# Nanobody mutations against a YgjP-like metallopeptidase domain-containing protein

The target is a YgjP-like metallopeptidase domain-containing protein.

Target sequence: MKEITREDVLKICEKWQKELKVNVKRIQIREMKNKWGSYSSNGILTLNKELLKFPLECVEYVVLHELLHKIIPNHGRTFKTLLYAYMPEWEKFHEYLKNK

Starting nanobody sequence: DVQLVESGGGLVQPGGSLRLSCAASGFSISYRLMSWFRQAPGKEREFIGAIGSLGGTTYYAVSEKGRFTISRDNSKNTLYLQMNSLRPEDTAVYYCAALYGLFGRQDPEYYDYWGQGTLVTVSS

All structures and binding effects described here are computed rather than measured.

## Trial 1: L54F

Q: For predicted binding to the target, is L54F an upgrade or a downgrade on the starting design?

A: A large upgrade, and the variant becomes the working design. In the binder's CDR2, Leu54 lies against target Pro55, Lys92, Phe93 and Tyr96. Phenylalanine keeps these partners, reaches target Glu57 and Cys58, and adds a backbone hydrogen bond to Glu57. Binder Tyr100 also picks up target Ile12. The broad ring probably fills this partly aromatic pocket more completely than leucine.

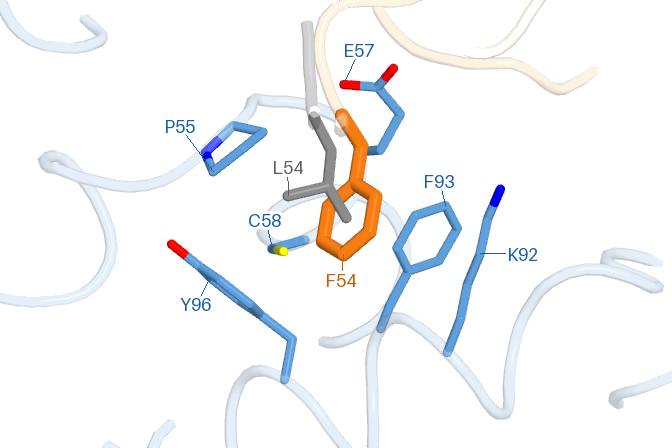
L54F, with the old side chain gray, the new one orange, and target Pro55, Glu57, Cys58, Lys92, Phe93 and Tyr96 blue. Each close-up shows one of several predicted models, with close polar atoms joined by dashes; the text counts only contacts that most of the models share.

## Trial 2: Y31R

Q: Where does Y31R stand relative to the working design in predicted binding?

A: Ahead, so it is carried forward. In CDR1, binder Tyr31 rests on target Lys2 and Ile4 and hydrogen-bonds to the Lys2 backbone. Arginine rests on target Met1 instead, bonding to the backbone of both Lys2 and the target's own Phe54. Its length and several hydrogen-bond donors may suit the region around the target's N-terminus.

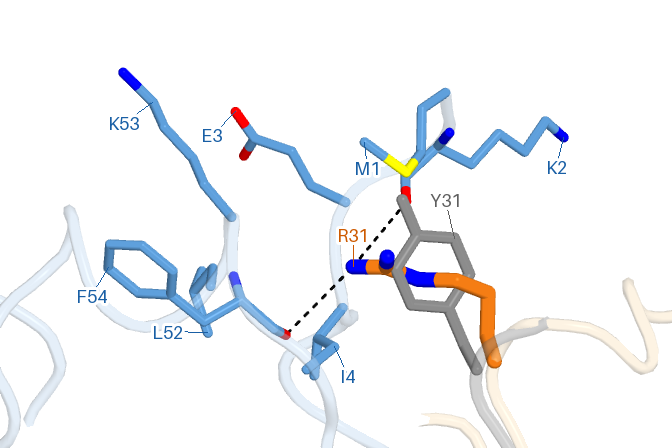
Y31R beside target Met1, Lys2, Ile4 and Phe54.

## Trial 3: F54V and G101L

Q: Do F54V and G101L together reduce the binder's predicted affinity?

A: Yes, they reduce it, and neither is kept. Valine in CDR2 gives up the ring's contacts with target Glu57 and Cys58. In CDR3, leucine presses on target Lys15 and Glu60, which Gly101 only grazes. Neighboring binder Tyr100 loses contacts with target Asp8, Lys15 and Leu56, although new ones form elsewhere with target Lys2 and Leu52. An underfilled pocket, a crowded CDR3 or both could be responsible.

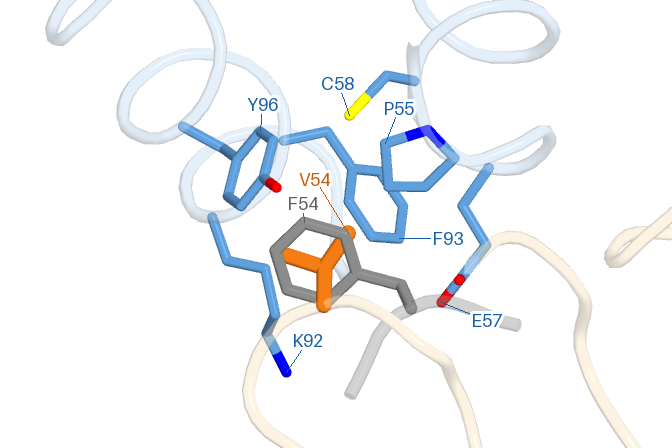
F54V among target Pro55, Glu57, Cys58, Lys92, Phe93 and Tyr96.

## Trial 4: R32N and Y59W

Q: Is the R32N and Y59W variant predicted to be affinity-enhancing, affinity-reducing or neutral?

A: Strongly affinity-reducing, so the working design stands. In CDR1, Arg32 forms a salt bridge with target Asp8, whereas asparagine merely brushes target Leu56. In CDR2, tryptophan preserves Tyr59's contact with target Glu89 and adds a hydrogen bond to it. The cost could come from the polar asparagine or the bulkier tryptophan, and the pairing prevents pinning it on the lost bridge.

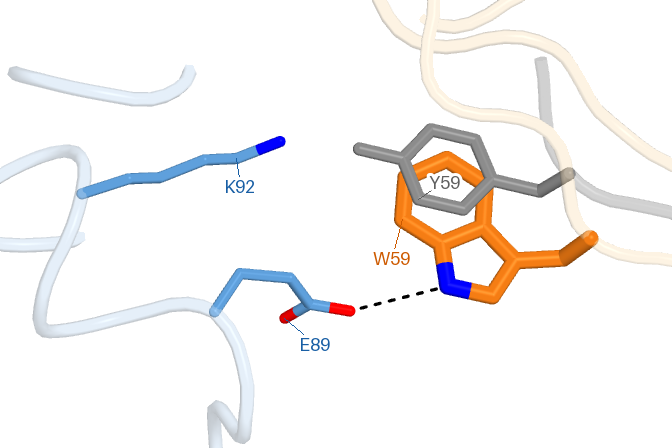
Y59W beside target Glu89 and Lys92.

## Trial 5: R31K and L99K

Q: Do R31K and L99K improve modelled binding?

A: No, they make it much worse, and both are dropped. In the working design, CDR1's Arg31 touches target Met1 and bonds to the target backbone, while CDR3's Leu99 hardly reaches target Lys15. The variant cannot be placed reliably on the target, so there are no new contacts to explain the result. Lysine may replace arginine's hydrogen bonds poorly, or a positive charge near Lys15 may be unwelcome.

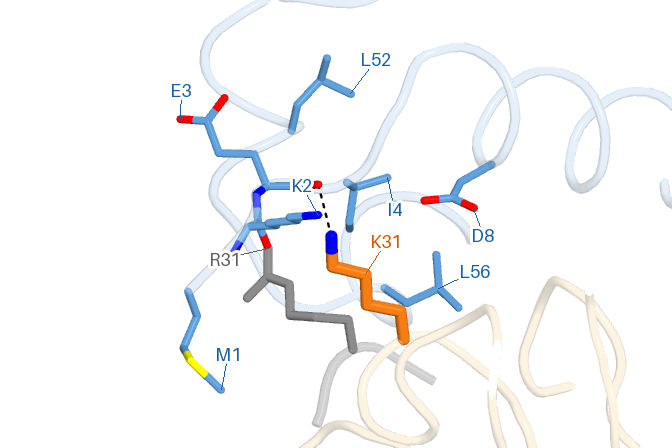
R31K with target Met1, Lys2, Ile4 and Asp8.

## Trial 6: S53R and G101R

Q: For predicted binding, is the S53R and G101R variant an upgrade or a downgrade?

A: A large downgrade, and it is set aside. Ser53 in CDR2 hydrogen-bonds to target Glu57 through both backbone and side chain. Gly101 in CDR3 skims target Ile12, Lys15, Leu56 and Glu60. With two arginines, no dependable bound arrangement emerges. Long, charged side chains may not fit where these small residues sit, though either mutation could dominate.

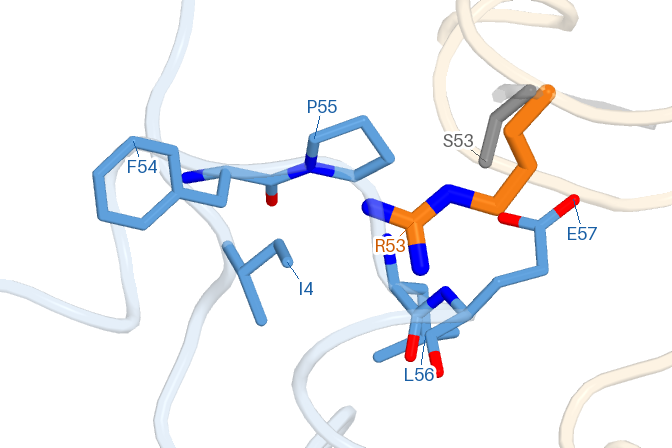
S53R, with the variant laid onto the earlier design's pose, near target Pro55, Leu56 and Glu57.

## Trial 7: L102T

Q: Where does L102T stand against the working design in computed binding?

A: Far behind, so leucine stays. In CDR3, Leu102 nestles against target Glu57, Glu89 and Phe93, and its backbone bonds to target Glu60. Threonine retains the Glu57 contact and the backbone bond but no longer reaches Glu89 or Phe93. Its hydroxyl is probably a poor match for a spot beside an aromatic ring and the carbon portions of the glutamates.

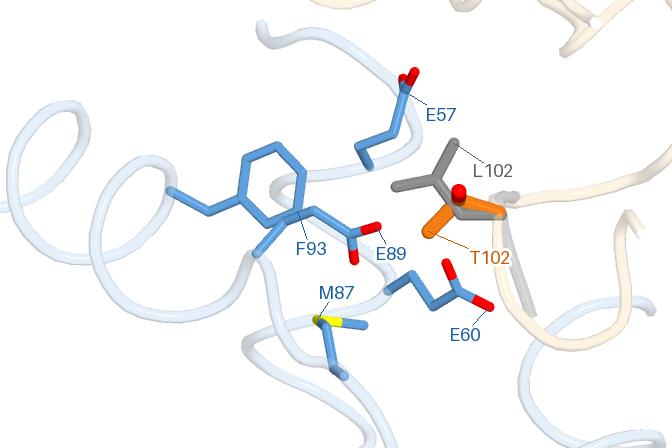
L102T among target Glu57, Glu60, Glu89 and Phe93.

## Trial 8: R32L and E109R

Q: Do the predictions classify R32L with E109R as affinity-enhancing, affinity-reducing or neutral?

A: Affinity-enhancing, and both join the working design. Leucine in CDR1 gives up the salt bridge to target Asp8 and only grazes target Leu56. Binder position 109, in CDR3, has no lasting target contact as either glutamate or arginine. These contacts do not explain the gain, and neither mutation can be credited alone. In this variant, binder Arg31 pairs with Asp8 and touches target Ile4, which may make Arg32 dispensable.

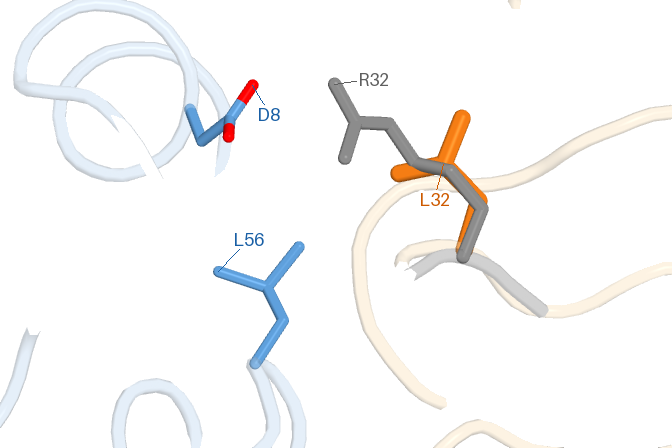
R32L beside target Asp8 and Leu56.

## Trial 9: L99F and G101R

Q: Do L99F and G101R reduce the binder's expected affinity?

A: Yes, sharply, and neither is adopted. Both original CDR3 residues make only glancing contact with the target, each near its Lys15, and the variant yields no trustworthy complex. Arg101 is shared with trial 6, which suggests trouble with bulk or charge there, but phenylalanine may also contribute.

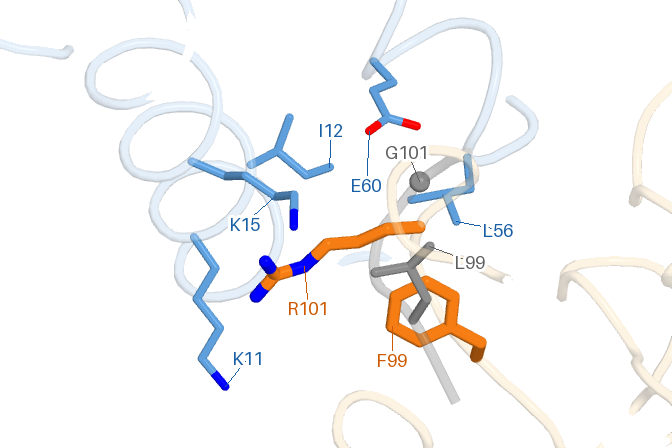
G101R and L99F with target Lys11, Ile12, Lys15, Leu56 and Glu60.

## Trial 10: S53D

Q: Does S53D improve predicted binding?

A: No, it is roughly neutral, and serine remains in CDR2. Aspartate keeps the backbone bond to target Glu57 but trades the side-chain bond for an encounter between negative charges. It also gains contact with target Pro55. Elsewhere, binder Arg31 bonds to the target's Lys2 backbone, while binder Ser30 leaves target Met1. The gains and losses plausibly cancel.

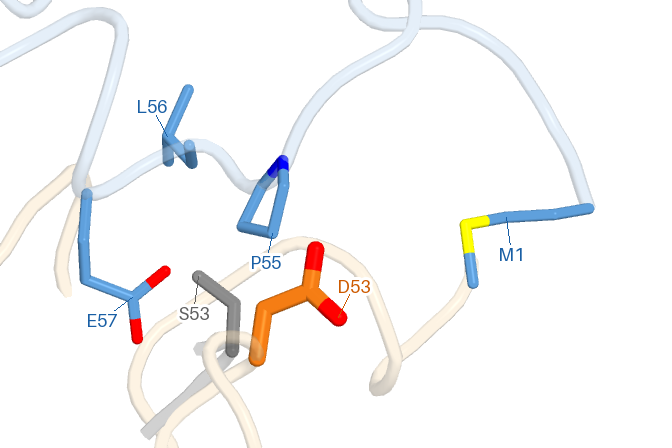
S53D near target Met1, Pro55, Leu56 and Glu57.

## Trial 11: L102E

Q: For modelled binding, is L102E an upgrade or a downgrade?

A: A large downgrade, so it is discarded. Glutamate at this CDR3 position still touches target Glu57 and keeps the backbone bond to target Glu60, but loses leucine's contacts with Glu89 and Phe93. Its charge sits close to Glu60, and repulsion in this acidic neighborhood is a likely cost. Binder Arg105 also loses its salt bridge with target Glu89, and binder Ser30 its contact with target Met1.

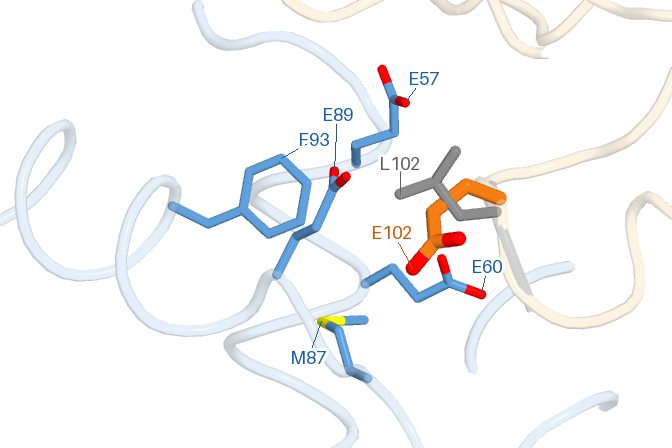
L102E among target Glu57, Glu60, Glu89 and Phe93.

## Trial 12: F103Y

Q: Where does F103Y stand relative to the working design in predicted binding?

A: About level, and phenylalanine is retained. Either CDR3 ring lies against target Lys15, Trp16, Glu19 and Tyr86, with backbone bonds to target Lys15 and Glu60. Tyrosine adds a hydrogen bond to Glu19, which may only repay the cost of taking its hydroxyl out of water.

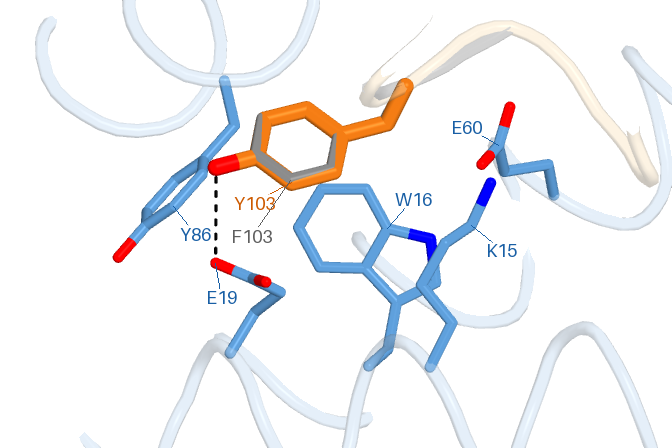
F103Y with target Lys15, Trp16, Glu19, Glu60 and Tyr86.

## Trial 13: L102T

Q: With R32L and E109R now present, does L102T reduce predicted affinity?

A: Yes, it reduces it, though by a smaller margin than in trial 7, and leucine stays. Threonine again holds on to target Glu57 and Glu60 while losing Glu89 and Phe93. This time, binder Phe103 also loses its backbone bond to target Lys15. A penalty in both backgrounds supports the inference that polarity is unwelcome at this CDR3 position.

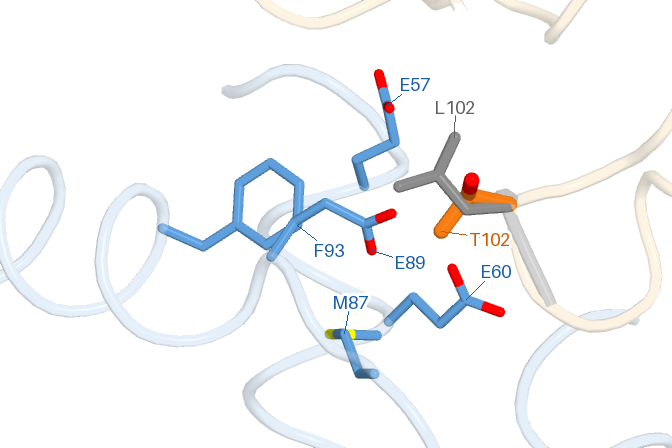
L102T beside target Glu57, Glu60, Met87, Glu89 and Phe93.

## Trial 14: L102V

Q: Is L102V computed to be affinity-enhancing, affinity-reducing or neutral?

A: Roughly neutral, leaving the working design unchanged. Like threonine, valine keeps the contact with target Glu57 and the backbone bond to Glu60 but misses Glu89 and Phe93. Those missing contacts therefore cannot by themselves explain threonine's penalty. The two residues are similar in shape, with a methyl in valine where threonine has a hydroxyl, so nonpolar character appears to matter more than reach.

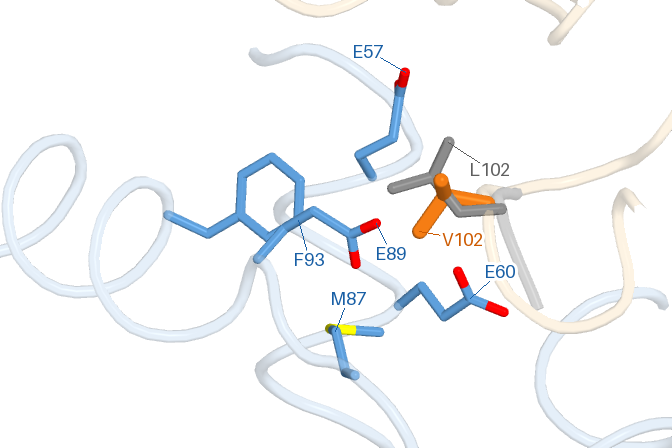
L102V among target Glu57, Glu60, Glu89 and Phe93.

## Trial 15: T57D and Y110E

Q: Do T57D and Y110E improve expected binding?

A: No, together they are roughly neutral and are not kept. In CDR2, aspartate turns Thr57's faint contact with target Lys92 into a salt bridge, and binder Tyr59 gains a hydrogen bond to that lysine. In CDR3, Tyr110 leans on target Lys15 and Glu19 and bonds to Glu19, whereas glutamate scarcely reaches Lys15. A gain in one loop may offset a loss in the other, or both effects may be small.

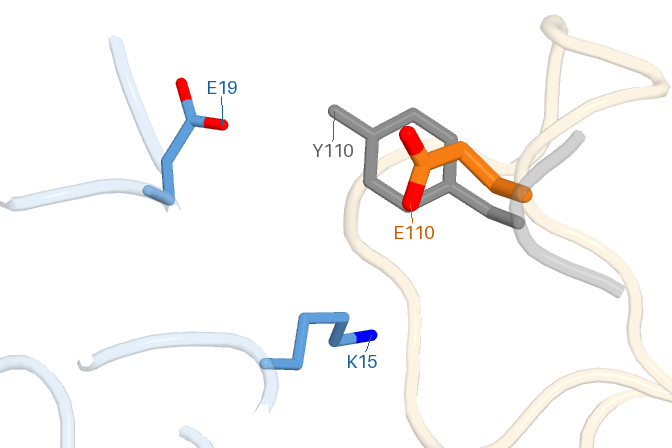
Y110E beside target Lys15 and Glu19.

## Trial 16: G101K

Q: For predicted binding, is G101K an upgrade or a downgrade?

A: A large downgrade, so glycine stays. Binder Gly101 lightly touches target Ile12, Lys15, Leu56 and Glu60, while the lysine variant has no reliable placement. This mutation isolates position 101, and it agrees with the paired trials carrying leucine or arginine there. CDR3 probably passes too close to the target for a large side chain, or needs a backbone shape that glycine adopts easily.

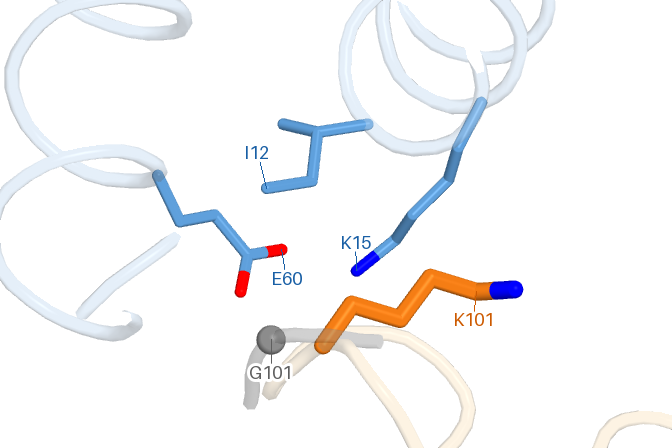
G101K with target Ile12, Lys15 and Glu60.

## The resulting design: Y31R, R32L, L54F and E109R

The best design overall comes from trial 8, and its predicted binding is far better than that of the starting design.

Final sequence: DVQLVESGGGLVQPGGSLRLSCAASGFSISRLLMSWFRQAPGKEREFIGAIGSFGGTTYYAVSEKGRFTISRDNSKNTLYLQMNSLRPEDTAVYYCAALYGLFGRQDPRYYDYWGQGTLVTVSS

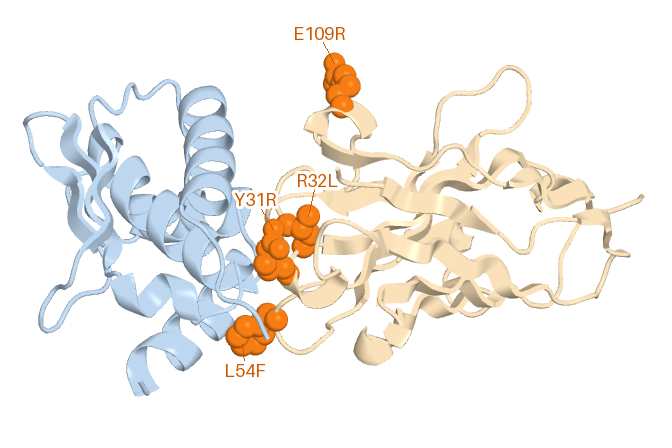
The whole final complex, with the target pale blue, the binder pale orange and the side chains that differ from the start as orange spheres.

## What this target wants from a binder

The predictions favor phenylalanine at binder position 54, in the pocket lined by target Pro55, Cys58, Lys92, Phe93 and Tyr96. They also favor arginine at 31 near the target's N-terminus, glycine at 101, and nonpolar leucine or valine at 102. Either phenylalanine or tyrosine serves at 103, against target Trp16 and Tyr86. Binder Leu32 and Arg109 are supported only as a pair.

In the modelled complex, binder Tyr59, Tyr100 and Tyr110 supply further aromatic contact and Arg105 pairs with target Glu89, although none is tested alone. Binder position 53 bonds to target Glu57 and accepts serine or aspartate.

The predictions argue against large side chains at 101 and polar or acidic ones at 102. They also disfavor R32N with Y59W and R31K with L99K. Across these variants, they reward a well-filled pocket and an uncrowded CDR3 more consistently than an extra hydrogen bond or salt bridge.